# Shaping an antibody Fv against a Nif11 domain-containing protein

The target is a Nif11 domain-containing protein from Synechococcus elongatus, or possibly one domain of it: MSQEQECRFVERVLNARLRQVGQQISAAEVESLLALSEIQRLIQMGYQFCDRLQQFASSQQRPPLDCLGEVALSCGMPADLGIAAYETLTAPRPHSIP

The starting antibody Fv is: VH: QLQLQESGPGLVKPSETLTLTCTVSGGSISDDDSFWVWIRQPPGKGLEWIGHIHSSGSTNYNPSLKSRVTVSVDTSKNQFSLKLNSVAATDTALYYCARTGGLDGNKGFVIWGQGTLVTVSS VL: QSALTQPASVSGSPGQSITISCTGTSSDIGLLDRVSWYQQHPGKAPELMIYKVSNRPSGVSDRFSGSKSGNTASLTISGLQAEDEADYYCSSVSLYSQYVFGGGTKLTVL

Structure prediction before any mutation:
């Protein structure tokens, strides 16, 4: 279900940003955006962050959560993007609640 | 009905701090999920979002102004305020307060004040 | 420099239709359907005419319609009337938590 994880990642990133300006985006709106090249690039940045985080955390023998800030800074990545990637693209996926 | 009215000085000297206040009437500034907003319009130019404060106390500012701007709320007076530090001639503009959020979420700015002109000049 | 580009002016005759364009980047306007349009008469505050690309607030005439294709949004005013003479501003919400505006368009009714 990698596409569902990708939708959750994009929804998480966009809502975190939009809520700062009184806006929000629905899951259906996110699904309609997934084919766009800019959204696919955002998703690839999320996967690349997760790979780097895992490599760095393993090399330091530290939990990945404790390394988020250091890896985001080293990548020049906004912290909100890194947090969303870690929580949606690497963690075991929680079941949806109806 | 909810109304907004700006107040403050019309003239400010360069390098000083601009302080504007927006008085909210016909409604409460503590209304849940409200965004209280400052927008400006330089002479002969378009609108520029300055920033806002949410009813929770969270703020969000235009990155080009963030180092100089503060928005705050005074619930006892039903007002919110703009402070813009170290003003220059480029800060000369018509300043509006506005509201969004709540039932107006995703609509943008439904309710506006009438605007107040601020000139930065020595 | 405004983040969204609008024509400086447009004109039309009573009864005609006119369209005002609003163009920006993908991140400022293209990706999200969060375009709003504001009408501003001289000496008055802006008034919301269109939101989320094509929705009209209660009380706004159905002569006003909006659309978006790619990175360009459009406001169309049909059945043009003298009171439509005003400045028109588009706005959008960027992917970076910013409200962005166009430079404005002066509509003249001939």
């Amino acid at each position: 279900m990698s596409q569902e994880q990708e939708c959750r990642f994009v929804e998480r990133v966009l809502n975190a940003r939009l809520r700062q300006v009184g806006q929000q985006i629905s899951a259906a709106e996110v699904e309609s955006l997934l084919a766009l090249s800019e959204i696919q690039r955002l998703i690839q940045m999320g996967y690349q962050f997760c790979d780097r985080l895992q490599q760095f955390a393993s090399s330091q023998q530290r939990p990945p959560l404790d390394c988020l800030g250091e890896v985001a800074l080293s990548c020049g990545m906004p912290a909100d993007l890194g947090i969303a990637a870690y929580e949606t693209l690497t963690a075991p996926r929680p079941h949806s609640i109806p | 009905q909810l109304q907004l009215q700006e107040s403050g000085p019309g003239l400010v000297k360069p390098s000083e701090t601009l302080t504007l206040t927006c008085t909210v009437s016909g409604g409460s500034i503590s209304d849940d999920d409200s965004f209280w907003v400052w927008i400006r319009q330089p002479p002969g130019k378009g609108l520029e979002w300055i920033g806002h404060i949410h009813s929770s106390g969270s703020t969000n500012y235009n990155p080009s102004l963030k180092s100089r701007v503060t928005v705050s709320v005074d619930t006892s007076k039903n007002q919110f305020s703009l402070k813009l530090n170290s003003v220059a001639a480029t800060d000369t503009a018509l300043y509006y307060c506005a509201r969004t959020g709540g039932l107006d979420g995703n609509k943008g700015f439904v309710i506006w004040g009438q605007g107040t002109l601020v000139t930065v000049s020595s | 420099q405004s983040a969204l580009t609008q024509p400086a002016s447009v004109s039309g005759s009573p009864g005609q239709s006119i369209t005002i364009s609003c163009t920006g980047t993908s991140s400022d306007i293209g990706l999200l359907d969060r375009v709003s349009w504001y009408q501003q008469h001289p000496g008055k505050a802006p008034e919301l005419m269109i939101y989320k690309v094509s929705n009209r607030p209660s009380g706004v005439s159905d002569r006003f319609s909006g659309s978006k294709s790619g990175n360009t949004a459009s406001l169309t005013i049909s059945g043009l009337q003298a009171e439509d003479e005003a400045d028109y501003y588009c706005s959008s919400v960027s992917l970076y938590s910013q409200y962005v505006f166009g430079g404005g368009t002066k509509l003249t009714v001939l």

Numbering runs sequentially along each chain, and residues without a heavy-chain or light-chain label belong to the target. The site comprises a helical stretch from Val13 to Val21, a loop from Gly22 to Ile25, and a mostly helical flank from Glu29 to Ile39.

At the start, the heavy chain meets the junction of helix and loop, between Gln20 and Gln24. The light chain lays CDR-L3 along Arg17, Gln20 and Val21, while CDR-L1 reaches from Leu18 across to the flank. All structures and outcomes here are computed predictions, with no measured affinities behind them.

## Round 1

Heavy-chain F35Y adds a hydroxyl to a ring resting on Val21 and Gly22, while light-chain D28P replaces a residue with no lasting target contact. The pair is predicted to be severely damaging. No reliable pose emerges, so contacts cannot tell us which mutation is responsible.

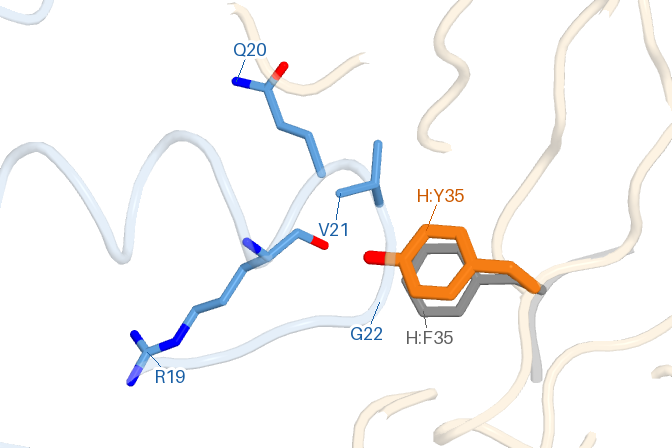
Heavy-chain F35Y is overlaid on the earlier pose near Val21 and Gly22, with the old side chain gray, the new one orange and target residues blue. Here and below, any dashes link polar atoms that lie close in one sampled model; the description keeps to bonds found in a majority of the models.

## Round 2

Light-chain R34K/Q98M/Y99K alters two loops. The original arginine hydrogen-bonds to Gln23 and the Gln24 backbone and forms a salt bridge with Glu29. The glutamine grazes Val21, while the tyrosine lies against Val21 and bonds to its backbone.

The prediction is strongly damaging, with no dependable pose. Lysine may be a poor substitute for either a branched guanidinium group or an aromatic ring, but the effects cannot be separated.

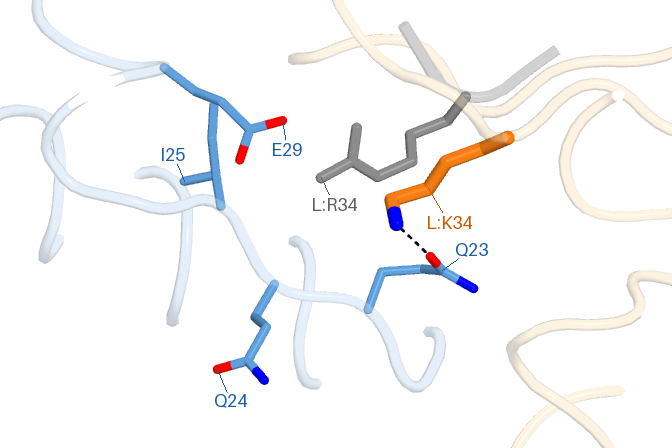
Light-chain R34K is shown with Gln23, Gln24 and Glu29.

## Round 3

Heavy-chain G105L comes with light-chain L31D/Y96E. The glycine brushes Gly22, the leucine sits against Leu36 and Glu38, and the tyrosine has no consistent partner.

This set is predicted to be highly damaging, and its placement is uncertain. A new carboxylate near Glu38 could be repelled, though that is only an inference.

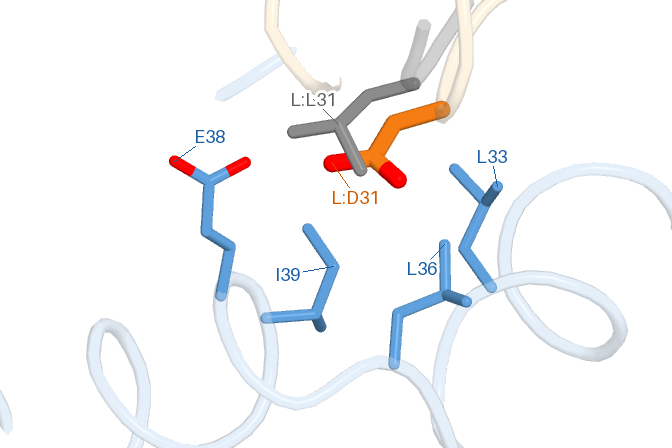
Light-chain L31D is overlaid on the earlier pose near Leu36 and Glu38.

## Round 4

Light-chain D33I/L95F replaces an aspartate that makes no stable contact and a leucine that only skims Leu14 and Arg17. The combination is predicted to be strongly advantageous, and both mutations pass into the best design so far.

Light-chain Ile33 now meets target Leu33, while light-chain Phe95 lies on Val13 and Arg17 and hydrogen-bonds to Arg17 through its own backbone. Both probably help by burying nonpolar surface, which includes the aliphatic stem of Arg17.

The pose also shifts. Light-chain Lys52 gains a salt bridge with Glu29 and light-chain Arg34 reaches Leu18, while heavy-chain Asn60 loses its bond to the Gln20 backbone and light-chain Leu31 leaves Leu36.

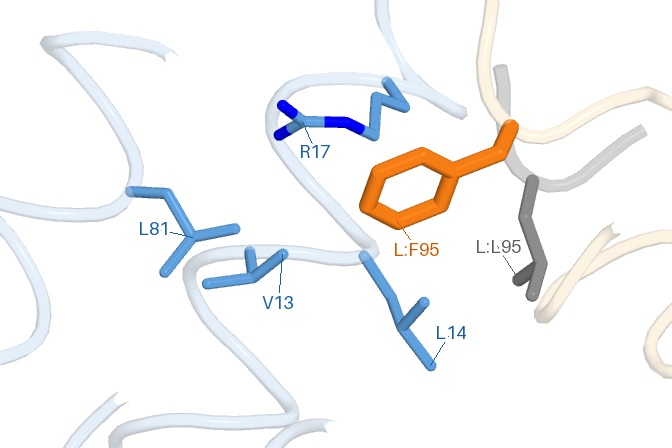
Light-chain L95F is shown with Val13, Leu14 and Arg17.

## Round 5

Heavy-chain F35G and light-chain F95S replace two rings, the first covering Gln20, Val21 and Gly22, the second Val13 and Arg17. Against the best design so far, this is predicted to be damaging.

The glycine makes no persistent contact and the serine hardly reaches Arg17. Light-chain Asp28 picks up a salt bridge to Arg17, but such gains apparently do not repay the lost aromatic packing.

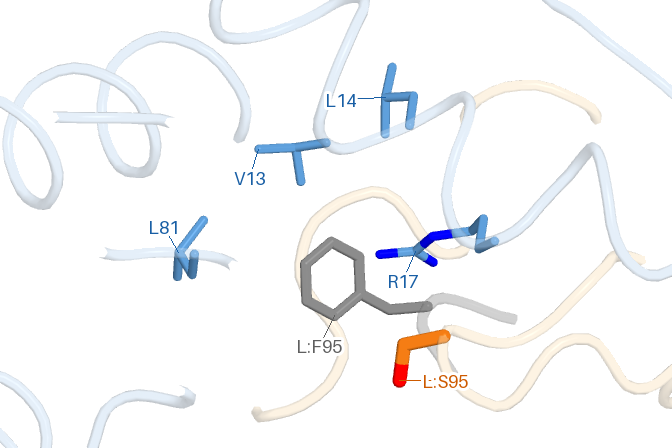
Light-chain F95S appears beside Val13, Leu14 and Arg17.

## Round 6

Heavy-chain G105T, at the glycine bordering Gly22, joins light-chain F95D/Y99Q, at the rings on Val13 and Arg17 and on Val21, respectively. The predicted effect is damaging.

The threonine adds no contact, the aspartate only grazes Arg17, and the glutamine touches Val21 without bonding to its backbone. An opposite charge near Arg17 seems not to replace a ring lying along it.

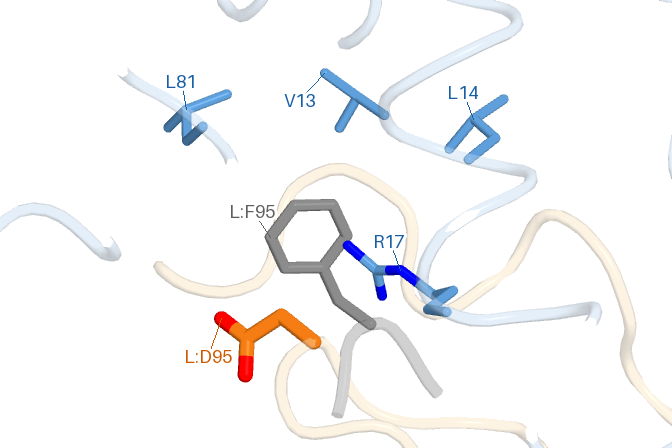
Light-chain F95D is drawn with Val13, Leu14 and Arg17.

## Round 7

Heavy-chain N60Y accompanies light-chain V93I/S97D. The asparagine lightly contacts Gln20 and Val21, and the valine nestles against Leu18 and Val21. The serine touches Arg17 and Gln20 and hydrogen-bonds to the Arg17 backbone.

Together they are predicted to be very damaging. The tyrosine gains packing on Gln20, but the isoleucine keeps only Leu18 and the aspartate disengages. A carboxylate cannot donate a hydrogen bond as serine can, which may explain part of the loss.

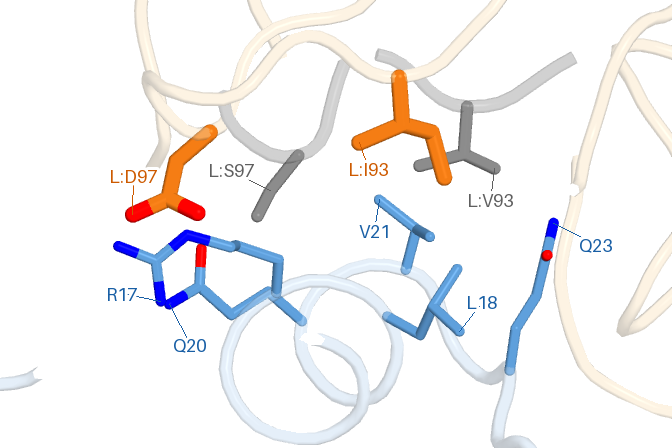
Light-chain V93I/S97D is shown with Arg17, Leu18, Gln20 and Val21.

## Round 8

Heavy-chain F35R and light-chain I29F/Y99R change two rings that contact Val21, plus an isoleucine with no regular partner. The result is predicted to be severely damaging.

Heavy-chain Arg35 bonds to the Arg19 backbone, and light-chain Phe29 finds Arg41, Leu42 and Met45. However, light-chain Arg99 scarcely meets Val21, and light-chain Arg34 loses its bond to Gln23. Placing two charges around a nonpolar valine plausibly outweighs the added contacts.

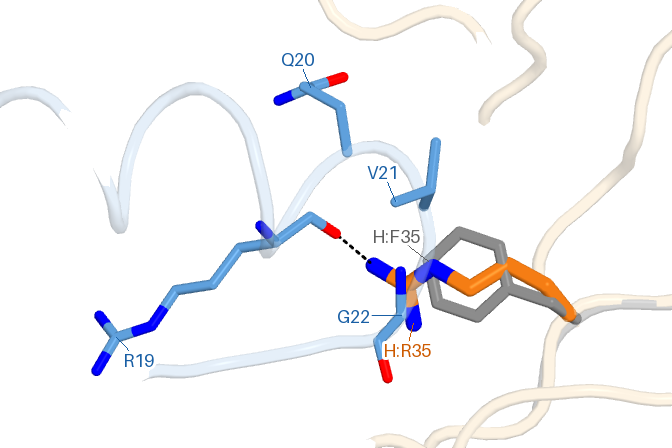
Heavy-chain F35R appears with Arg19 through Gly22.

## Round 9

Heavy-chain N106E/G108L changes an asparagine bonded to the Gln24 backbone and a glycine at the edge of Gln23. Alongside it, light-chain F95L returns the ring on Val13 and Arg17 to leucine.

The prediction is strongly damaging. The glutamate keeps the Gln24 bond, but light-chain Leu95 lacks the ring's packing. Light-chain Arg34 also loses its Leu18 contact and Gln23 bond, suggesting a disturbance that spreads across the interface.

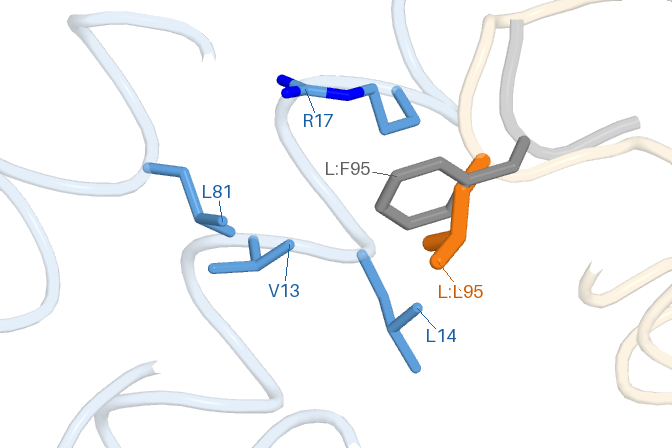
Light-chain F95L is shown beside Val13, Leu14 and Arg17.

## Round 10

Heavy-chain N106E/G108L now comes alone, replacing the same neighbors of Gln24 and Gln23. It is predicted to be highly damaging even with light-chain Phe95 present.

Both new side chains make only glancing contact. Light-chain Arg34 again loses Leu18 and its Gln23 bond, and heavy-chain His52 loses its bond to the Gln20 backbone. Extra bulk or charge in CDR-H3 probably spoils the fit around the target loop.

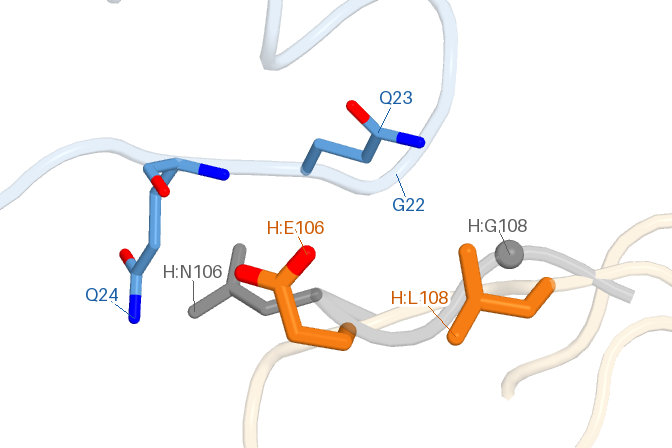
Heavy-chain N106E/G108L is drawn with Gly22, Gln23 and Gln24.

## Round 11

Light-chain F95S/S97A changes the ring on Val13 and Arg17 and the hydroxyl bonded to the Arg17 backbone. This pair is predicted to be very damaging.

The new serine merely brushes Arg17, and the alanine retains only Gln20. The likely cost is releasing two holds on Arg17 at once, although light-chain Ile29 gains a backbone bond to it.

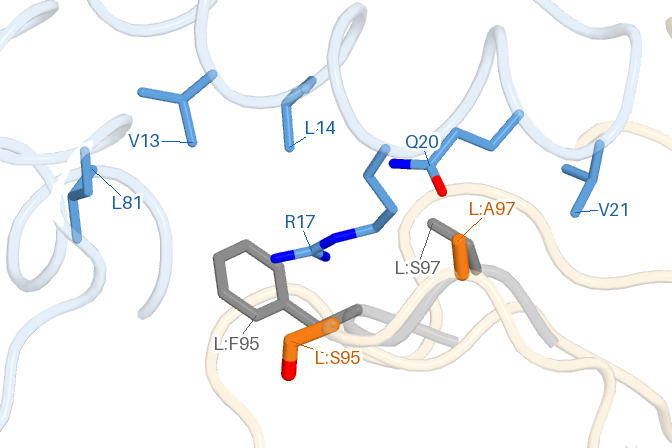
Light-chain F95S/S97A is shown with Val13, Arg17 and Gln20.

## Round 12

Heavy-chain N60L is combined with light-chain I29K/R34N. The old asparagine and isoleucine make little or no contact, whereas the arginine engages Leu18, Gln23, Gln24 and Glu29.

The set is predicted to be tolerated, with essentially no change, and is not carried forward. In a shifted pose, light-chain Asn34 still bonds to Gln23 and the Gln24 backbone, and its own backbone bonds to Glu29. Preserving these hydrogen bonds may make the arginine's salt bridge dispensable.

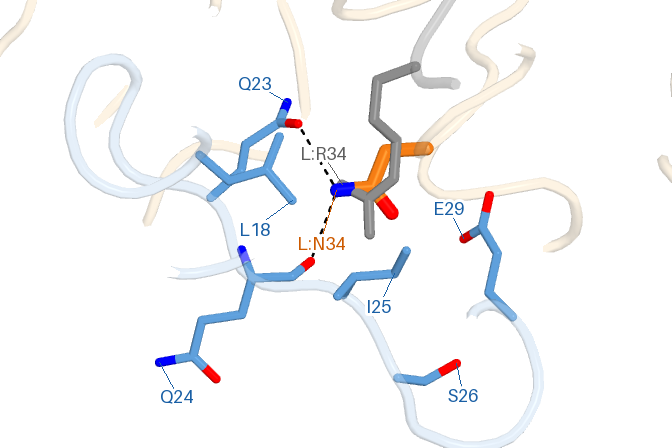
Light-chain R34N appears with Leu18, Gln23, Gln24 and Glu29.

## Round 13

Light-chain V93F/S97Q enlarges the valine against Leu18 and Val21 and the serine against Arg17 and Gln20. The predicted effect is severely damaging. Crowding against the helix is a reasonable guess, but there is no trustworthy pose to check it against.

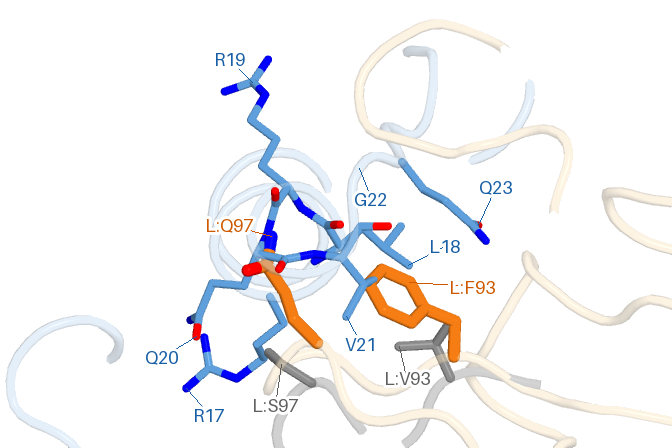
Light-chain V93F/S97Q is overlaid on the earlier pose beside Arg17 through Gln23.

## Round 14

Light-chain R34S/V93T/S97G alters the arginine spanning Leu18, the loop and Glu29, the valine on Leu18 and Val21, and the serine bonded to Arg17.

These mutations are predicted to be strongly damaging, and the complex has no well-defined arrangement. Shorter reach, added polarity and a missing hydroxyl could each contribute.

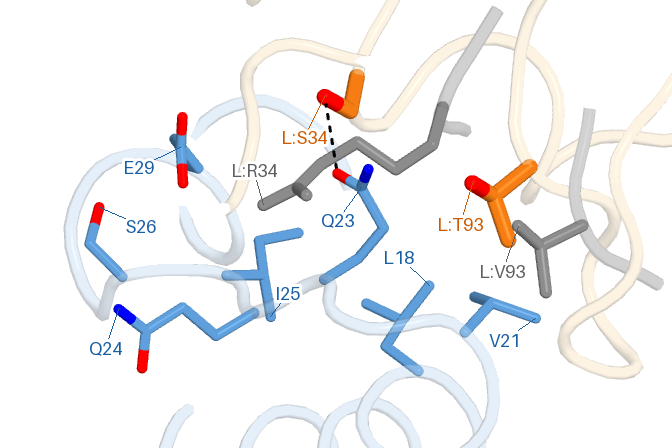
Light-chain R34S/V93T is shown with Leu18, Val21, Gln23 and Glu29.

## Round 15

Heavy-chain F35Y joins light-chain L31I/Y99W. The phenylalanine covers Gln20 through Gly22, the leucine currently has no firm contact, and the tyrosine rests on Val21 and bonds to its backbone.

The trio is predicted to be advantageous, and all three enter the best design so far. Heavy-chain Tyr35 keeps Val21 and Gly22 and adds a hydrogen bond to the Arg19 backbone. Light-chain Trp99 gives up the Val21 bond but spans Val21 and Gln23, while light-chain Ile31 just skims Leu14 and Ile39.

Extending the rings' reach while keeping them aromatic probably helps, though no mutation is isolated. Since heavy-chain F35Y also appears in round 1, that loss likely reflects light-chain D28P or the different background.

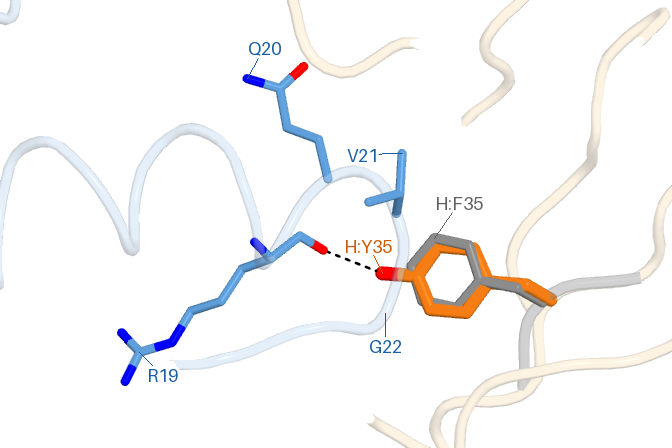
Heavy-chain F35Y is drawn with Arg19 through Gly22.

## Round 16

Heavy-chain N106D changes a residue that now contacts Gly22, Gln23 and the Gln24 backbone, and light-chain F95S replaces the ring on Val13 and Arg17. The prediction is damaging.

The aspartate makes only a bond from its backbone to Gln23, and the serine barely reaches Arg17. Losing the amide donor and losing the ring may both matter.

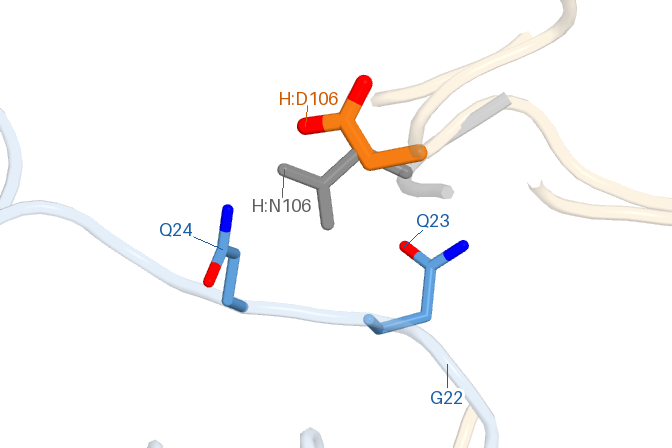
Heavy-chain N106D appears with Gly22, Gln23 and Gln24.

## Round 17

Heavy-chain G105N/G108A adds side chains to glycines bordering Gly22 and Gln23. Light-chain R34F replaces the arginine that engages Leu18, Gln23, Gln24 and Glu29.

The combination is predicted to be highly damaging and yields no reliable pose. Phenylalanine cannot supply the arginine's hydrogen bonds, and the glycines may be needed for room or backbone shape, but both explanations are conjecture.

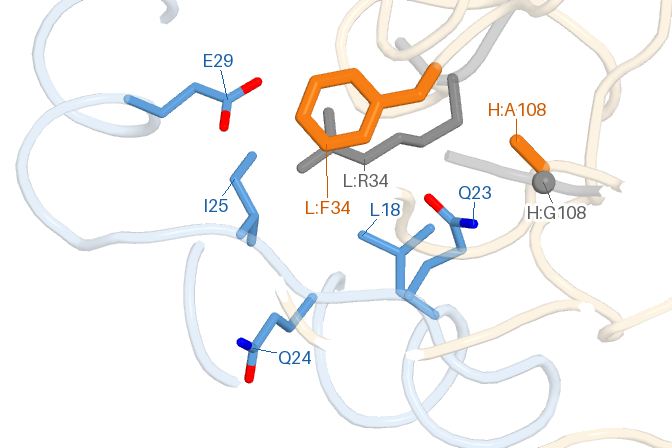
Light-chain R34F and heavy-chain G108A are overlaid on the earlier pose near Leu18, Gln23, Gln24 and Glu29.

## The final design and what the target wants

The best design overall comes from round 15 and carries heavy-chain F35Y with light-chain L31I/D33I/L95F/Y99W: VH: QLQLQESGPGLVKPSETLTLTCTVSGGSISDDDSYWVWIRQPPGKGLEWIGHIHSSGSTNYNPSLKSRVTVSVDTSKNQFSLKLNSVAATDTALYYCARTGGLDGNKGFVIWGQGTLVTVSS VL: QSALTQPASVSGSPGQSITISCTGTSSDIGILIRVSWYQQHPGKAPELMIYKVSNRPSGVSDRFSGSKSGNTASLTISGLQAEDEADYYCSSVSFYSQWVFGGGTKLTVL

Together these mutations are predicted to be strongly advantageous over the start, with moderate confidence in the modelled interface.

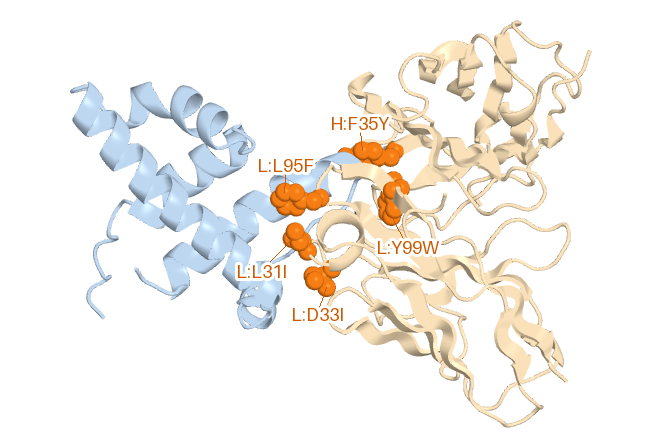
The final complex shows the target in pale blue, the binder in pale orange and side chains that differ from the start as orange spheres.

The predictions favor nonpolar cover for the target's helices: light-chain Phe95 over Val13 and Arg17, light-chain Leu32 on Leu14 and Leu18, and light-chain Ile33 on target Leu33. Around Val21 they favor aromatic rings, namely light-chain Trp99 and heavy-chain Tyr35 and His52, the last two also bonding to the target backbone. Close to that helix, compact residues appear best, with light-chain Val93 supplying packing and light-chain Ser97 a hydroxyl for the Arg17 backbone.

At the Gly22 to Gln24 loop, the predictions favor hydrogen-bonding partners: asparagine at heavy-chain 106, with the nearby glycines retained, and arginine at light-chain 34, where asparagine is tolerated in one combination.

They disfavor designs that remove the ring at light-chain 95, put positive charges around Val21, add bulk at light-chain 93 and 97, or introduce acids at light-chain 31, 95 or 97 or heavy-chain 106. Because every round changes several residues, these preferences are firmer for the combinations than for any single position.